The target was the lysozyme inhibitor LprI N-terminal domain-containing protein from Burkholderia ambifaria.

Target sequence: MAALVFIIFNHWQVFAASISDDAFERCLARTQKDRLSCESDCGLILQGCYEEGISEATEKSDVLQSKIASKSGGACSTLASVYIEDAKVMERDISRRAALLPGWVASELSLNFARQRLSNLRAIEKSCRQLK

Starting nanobody, numbered sequentially along the chain: QVQLVESGGRLVQTGGSLRLSCAASGDIFSILDMGWFRQAPGKEREFVAAITLESGTTYYADSVAGRFTISRDNAKNTVALQMNSLKPEDTAIYYCAAFVVDVSGGATTYWGQGTQVTVSS

This is the structural model for those sequences.
């Protein structure tokens, strides 16, 4: 029971299953010593890592959306734009609800949303490139 | 609430080896990082080594790199510090630390009571 429960309830396994070497993960590595040695307001260090990860993924998504718009046919450009608009509507609703929950849920979801937008835009770009 | 208990500190000769252990209990699923610090008499507490529990990413102070190894056991609620090629300068009280996230959206570091390591000339 205890050993099996310990393995099952490793809370980082759920989030680590989608891990990539992005700005969030690099910030975690970079701030490891600072987090352990912190004496006050230590959640701010972790919050900064979420913000770096969200910012990087969002910047990369903006660049990629522009690339699709400039290099792809109208149907592919429309697909990318519709996807981003629909994703933002859903994300806004969920984020509002998540902000009511305790802990780090809202931050984790915001990061995962930004990562997913980038991943899906990469899939759109790849598929649209193959149509040529 | 997390509690940390260090063990393994003792007297060793220069060039010897020693393994410290830190067992975490309580809300162990909220621990993001664990690490080791040390404090020699008359000096500030200094960072030694850290590990992020999920990724296994490690970081070492320059003074111990290549000689010390931090690891997490298979249960992931205990970390160890393997200390090789010990020098008199490594004499200190060694403290385990855990960076813990909480349900209020904050985070804090918990400390053990320390274990004495003494390296004789």
């Amino acid at each position: 029971m205890a050993a099996l429960v310990f393995i099952i309830f490793n809370h980082w396994q759920v989030f680590a299953a989608s891990i990539s070497d992005d700005a969030f993960e690099r910030c975690l590595a970079r701030t490891q010593k600072d987090r352990l040695s912190c004496e006050s307001d230590c959640g701010l260090i972790l919050q900064g890592c979420y913000e770096e990860g969200i910012s990087e993924a969002t910047e990369k998504s903006d660049v990629l959306q522009s690339k699709i718009a400039s290099k792809s046919g109208g149907a592919c450009s429309t697909l990318a734009s519709v996807y981003i608009e629909d994703a933002k509507v859903m994300e806004r609703d969920i984020s509002r609800r998540a902000a009511l929950l305790p802990g780090w849920v809202a931050s984790e979801l915001s990061l995962n949303f930004a990562r997913q937008r980038l991943s899906n835009l990469r899939a759109i770009e790849k598929s649209c490139r193959q149509l040529k | 609430q997390v509690q940390l208990v260090e063990s393994g500190g003792r007297l060793v000769q220069t060039g010897g080896s020693l393994r410290l252990s830190c067992a975490a209990s309580g809300d162990i699923f909220s621990i993001l990082d664990m690490g080791w610090f040390r404090q020699a008499p008359g000096k500030e507490r200094e960072f030694v080594a850290a590990i992020t529990l999920e990724s296994g990413t490690t970081y070492y102070a320059d003074s111990v790199a290549g000689r010390f190894t931090i690891s997490r056991d298979n249960a992931k609620n205990t970390v160890a510090l393997q200390m090789n090629s010990l020098k008199p300068e490594d004499t200190a009280i060694y403290y385990c630390a855990a960076f813990v996230v909480d349900v209020s959206g904050g985070a804090t570091t918990y400390w053990g009571q320390g274990t004495q390591v003494t390296v004789s000339s």

All the structures and binding outcomes that follow were computed, not measured.

## Trial 1: Position 99

When the binder took on Phe99 to Tyr, the predicted result was a large improvement in binding. In CDR3, phenylalanine had rested against the target's Arg35, Leu36 and Cys42. Tyrosine traded Leu36 for Leu46 and hydrogen-bonded to the Cys42 backbone, so its hydroxyl probably anchored the ring. This variant became the parent sequence.

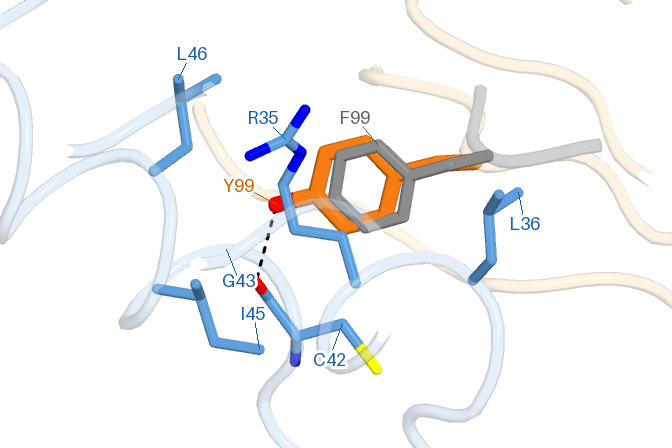
Phe99 to Tyr, with the old side chain gray, the new one orange, and target residues including Arg35, Cys42 and Leu46 blue. The close-ups each come from a single predicted structure, whose polar contacts are dashed; the text counts only contacts that most of the models share.

## Trial 2: Positions 52 and 103

Against the target, Thr52 to Leu with Val103 to Phe made for a better predicted binder. In CDR2, leucine replaced a hydrogen bond to the target's Gln32 with packing against Leu28 and Gln32. In CDR3, phenylalanine kept the backbone bond to target Gly103 and reached Pro102. Either new nonpolar contact could have helped, and both mutations were carried forward.

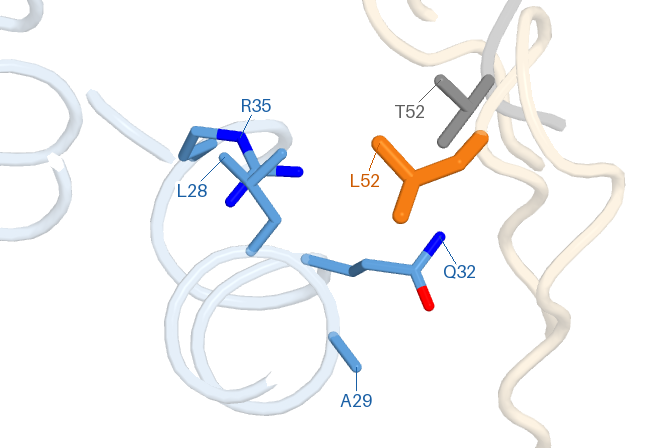
Thr52 to Leu beside target Leu28 and Gln32.

## Trial 3: Positions 52 and 106

Leu52 to Asn and Gly106 to Arg in the binder were expected to lower affinity. The polar asparagine hardly reached the target's Leu28 and Gln32, while arginine, in CDR3, lost glycine's backbone bond to target Trp104. The binder's Gly105 picked up such a bond, but its Phe103 and Ala107 lost their contacts, suggesting a disturbed loop. Neither mutation was kept.

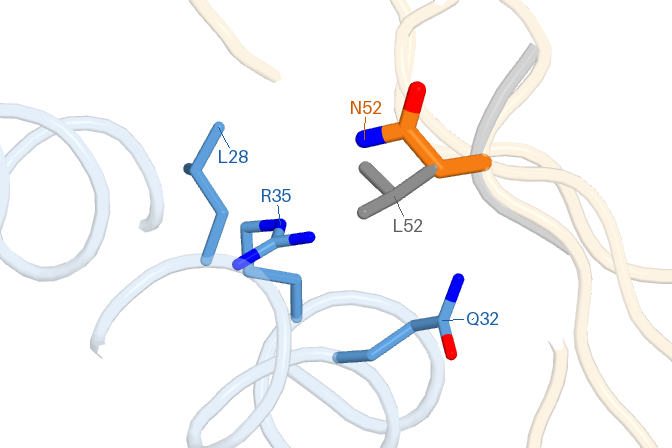
Leu52 to Asn near target Leu28 and Gln32, with the old binder laid onto the new pose.

## Trial 4: Position 109

With Thr109 to Val, the result was an improvement in modelled binding. This CDR3 residue gave up a hydrogen bond to the backbone of target Arg35 but stayed against Leu36, and the binder's Thr57 gained contact with target Ala29. Valine has a methyl in place of threonine's hydroxyl, which may have better suited a leucine neighbour. It joined the parent sequence.

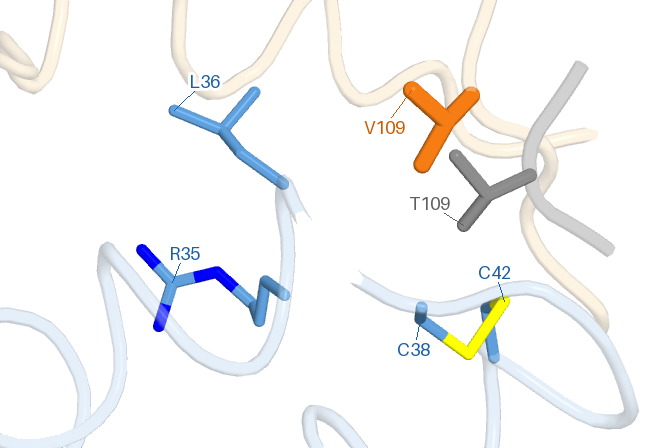
Thr109 to Val beside target Arg35 and Leu36.

## Trial 5: Position 99

Tyr99 to Val made for a far worse predicted binder. Tyrosine had spanned the target's Arg35, Cys42 and Leu46, and a short, branched side chain presumably could replace neither that reach nor the hydrogen bond. No reliable model of the complex emerged to check this, and Tyr99 stayed.

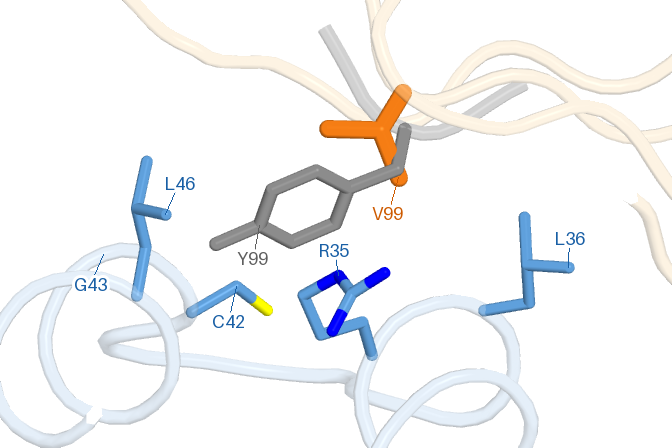
Tyr99 to Val, laid onto the earlier pose, near target Arg35, Cys42 and Leu46.

## Trial 6: Positions 51 and 101

Ile51 to Arg and Val101 to Leu were expected to reduce affinity. In CDR3, leucine lay against target Trp104 as valine had. Position 51 in CDR2 still only grazed target Gln32, but the binder's Leu52 and Thr57 lost their hold on that residue, although Asp33 gained a bond to it. The charged arginine may have unsettled CDR2, though its effect was not isolated. Both mutations were dropped.

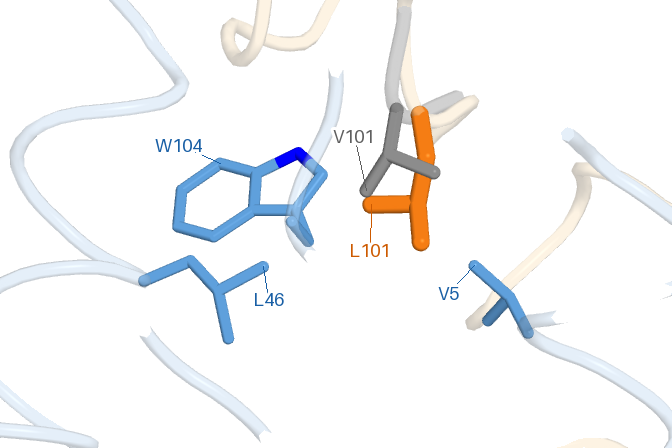
Val101 to Leu among target Val5, Leu46 and Trp104.

## Trial 7: Positions 52 and 99

When the binder took on Leu52 to Ser and Tyr99 to Phe, the computed result was a large loss of binding. The small serine gave up leucine's packing against target Leu28 and Gln32. Phenylalanine preserved the ring contacts but lacked the hydroxyl that had bonded to target Cys42. Both losses plausibly mattered, and the parent sequence stood.

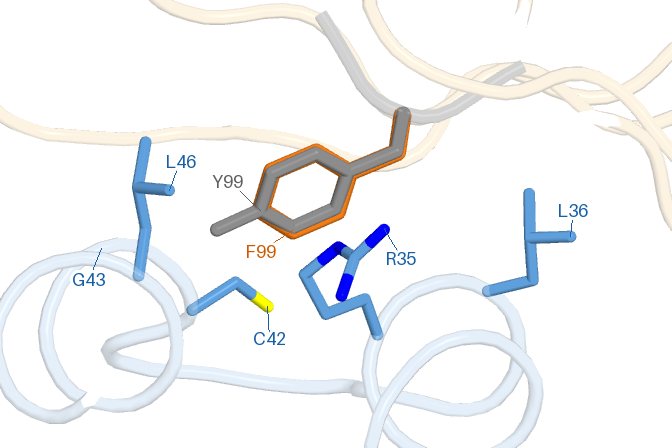
Tyr99 to Phe beside target Arg35, Cys42 and Leu46.

## Trial 8: Positions 32 and 99

Leu32 to Ala with Tyr99 to Trp made for a much weaker binder in the prediction, which could not place it with confidence. Alanine may have been too short to keep CDR1's contact with target Leu46, and tryptophan the wrong shape to reproduce tyrosine's bond to target Cys42. Neither was retained.

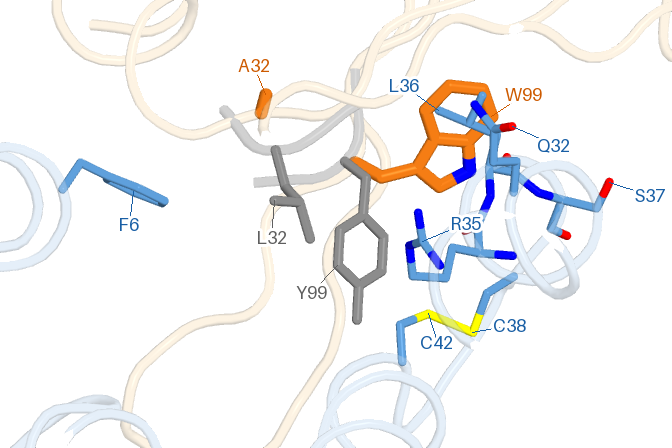
Leu32 to Ala and Tyr99 to Trp, laid onto the earlier pose, with target Arg35, Leu36 and Cys42.

## Trial 9: Positions 54 and 106

Glu54 to Ile and Gly106 to Pro were expected to lower affinity. Isoleucine gave CDR2 a contact with target Phe15, where glutamate had had no steady partner. Proline, rigid and lacking an amide hydrogen, lost the backbone bond to target Trp104. The binder's Phe103 switched its backbone bond from target Gly103 to Trp104, and its Leu32 and Tyr99 left target Leu46. That rearrangement apparently outweighed any gain, and the pair was discarded.

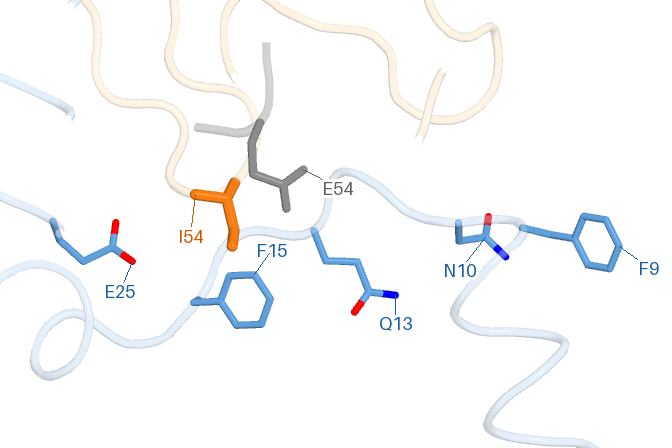
Glu54 to Ile near target Phe9, Gln13 and Phe15.

## Trial 10: Positions 98 and 106

With Ala98 to Phe and Gly106 to Val, the result was a steep fall in predicted binding. Position 98 in CDR3 still only brushed target Leu36, while valine lost the backbone bond to target Trp104. The binder shifted, and CDR2 lost contacts with target Ala29 and Gln32. Added bulk at either position could have been responsible, and neither mutation went forward.

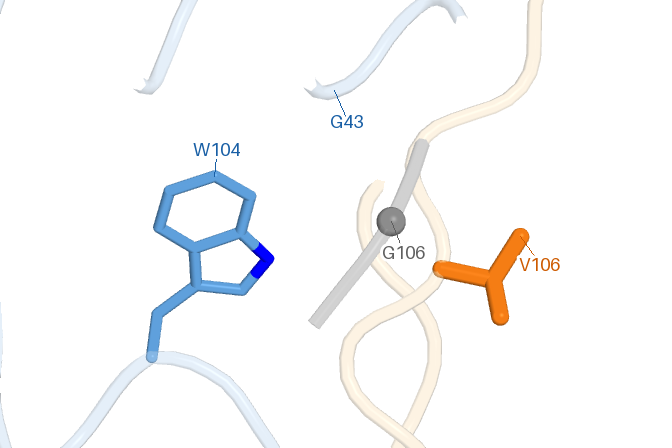
Gly106 to Val beside target Gly43 and Trp104.

## Trial 11: Positions 35 and 99

Gly35 to Phe with Tyr99 to Gln made for a far poorer modelled binder, with no dependable structure for the complex. Gly35 in CDR1 had sat just within reach of target Leu36, perhaps leaving no room for a ring. Glutamine meanwhile removed the aromatic surface that had met target Arg35, Cys42 and Leu46. The parent sequence remained.

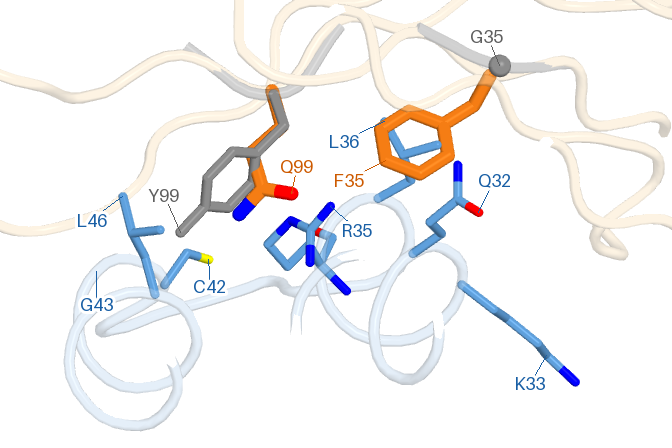
Gly35 to Phe and Tyr99 to Gln, laid onto the earlier pose, near target Arg35, Leu36 and Cys42.

## Trial 12: Position 51

Ile51 to Leu was expected to leave affinity about intact. Both side chains made only glancing contact with target Gln32, so a hydrophobic swap of equal size probably gave the target little to notice. The parent sequence kept isoleucine.

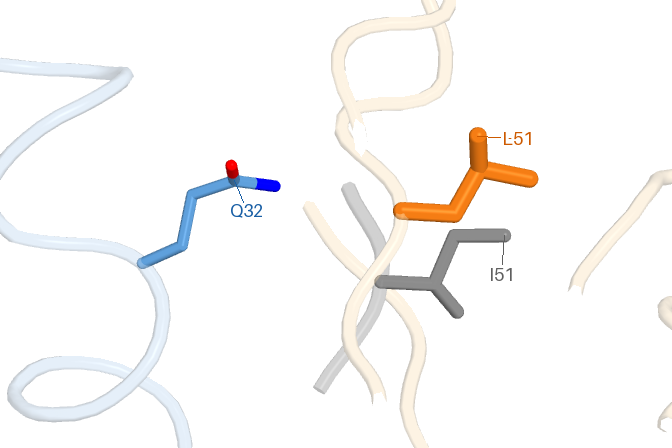
Ile51 to Leu near target Gln32.

## Trial 13: Position 103

When the binder took on Phe103 to Val, predicted binding was essentially unchanged. By now phenylalanine's only steady contact was the backbone bond to target Gly103, which valine also made. This reversal suggested that Leu52 had supplied the gain in trial 2. Phe103 stayed in place.

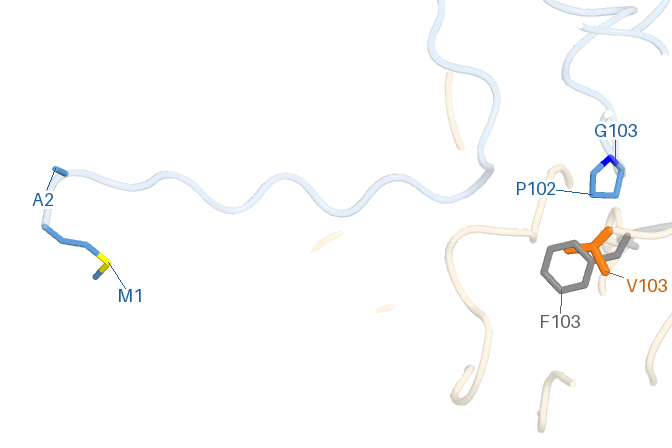
Phe103 to Val beside target Pro102 and Gly103.

## Trial 14: Position 107

Against the target, Ala107 to Leu made for a much worse predicted binder. The small CDR3 alanine had nestled against target Cys42, and leucine may have overfilled that space, although the variant's placement was too uncertain to show it. Alanine was retained.

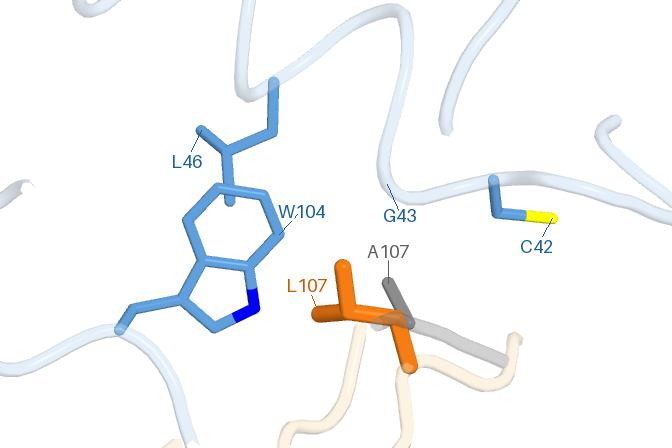
Ala107 to Leu, laid onto the earlier pose, near target Cys42, Leu46 and Trp104.

## Trial 15: Positions 99 and 103

Tyr99 to Phe and Phe103 to Val were expected to lower affinity sharply. The ring contacts and the bond to target Gly103 survived, but the bond to target Cys42 vanished, along with some CDR2 packing. Since Phe103 to Val alone had been neutral, this pointed to the tyrosine hydroxyl, in agreement with trial 1. The pair was set aside.

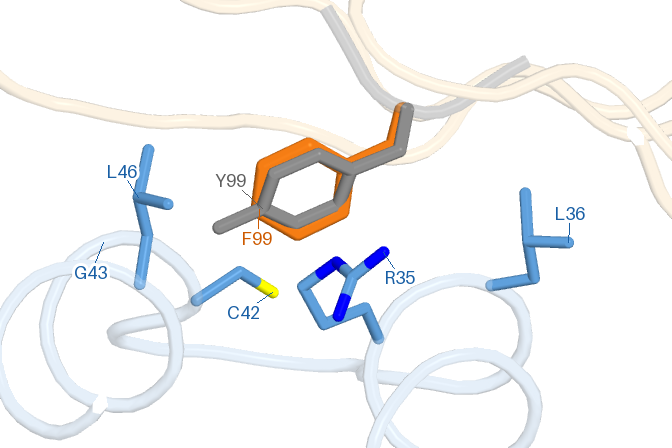
Tyr99 to Phe among target Arg35, Cys42 and Leu46.

## Trial 16: Position 35

With Gly35 to Ala, the computed result was a large loss of binding. The new methyl pressed against target Leu36, which glycine had only skimmed, and the binder moved. Despite new contacts with target Gln32, the binder's Phe47 lost target Lys33, and its Thr57 lost target Ala29 and Gln32. Even one methyl seemed to act as a wedge, and glycine stayed.

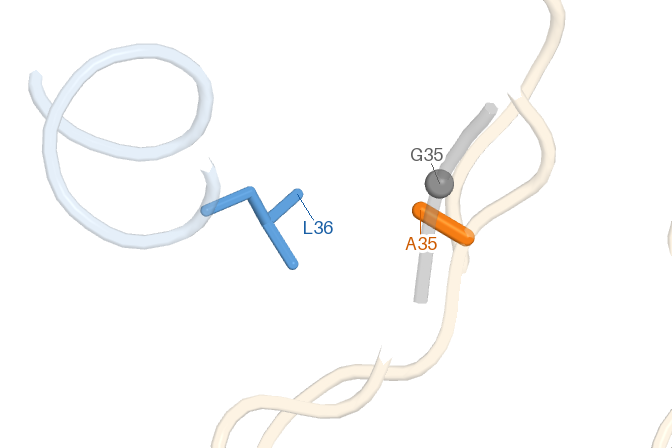
Gly35 to Ala beside target Leu36.

## Trial 17: Positions 35 and 101

Gly35 to Ile with Val101 to Glu made for a far weaker predicted binder, whose position on the target was unresolved. Isoleucine probably crowded target Leu36, while glutamate put a charge where valine had met the ring of target Trp104. Their effects could not be separated, and neither was kept.

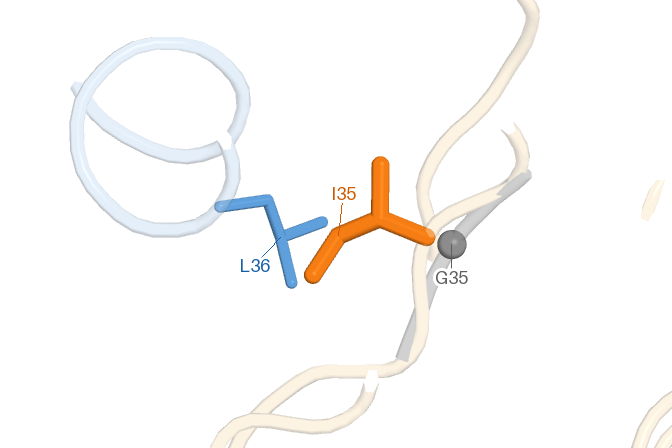
Gly35 to Ile, laid onto the earlier pose, near target Leu36.

## What the predictions favored

The best design carried Thr52 to Leu, Phe99 to Tyr, Val103 to Phe and Thr109 to Val. It had a confidently modelled interface and was predicted to bind far better than the starting nanobody.

Its sequence was: QVQLVESGGRLVQTGGSLRLSCAASGDIFSILDMGWFRQAPGKEREFVAAILLESGTTYYADSVAGRFTISRDNAKNTVALQMNSLKPEDTAIYYCAAYVVDFSGGATVYWGQGTQVTVSS

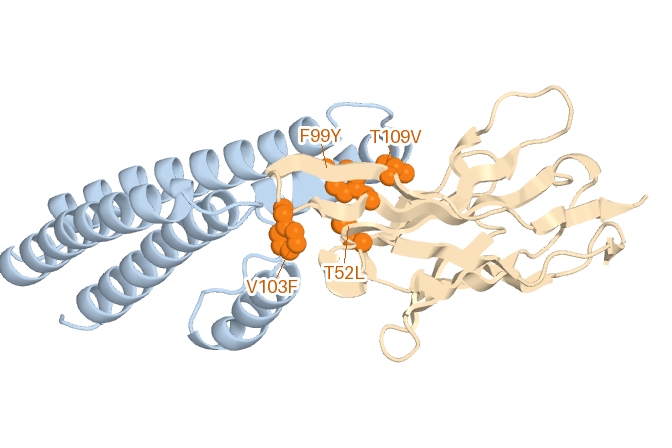
The whole final complex, with the target pale blue, the binder pale orange and the mutated side chains as orange spheres.

So what did this target want from a binder? Most clearly, the predictions favored tyrosine at 99, with its ring against target Arg35, Cys42 and Leu46 and a hydrogen bond to the Cys42 backbone. They also favored modest hydrophobic side chains: valine at 109 against target Leu36 and, less directly shown, leucine at 52 against Leu28 and Gln32. Position 103 bonded through its backbone and accepted valine or phenylalanine.

Around these, the binder kept its Asp33 salt bridge to target Arg35 and its framework Phe37 and Phe47 against target Leu36 and Lys33, none of which was varied. Its Leu32 and Val101 covered target Leu46 and Trp104.

The things to avoid, by these predictions, were replacing Tyr99 and enlarging Gly35 or Ala107. Gly106 also seemed best left alone, since every replacement lost its bond to target Trp104, though each came paired with another mutation.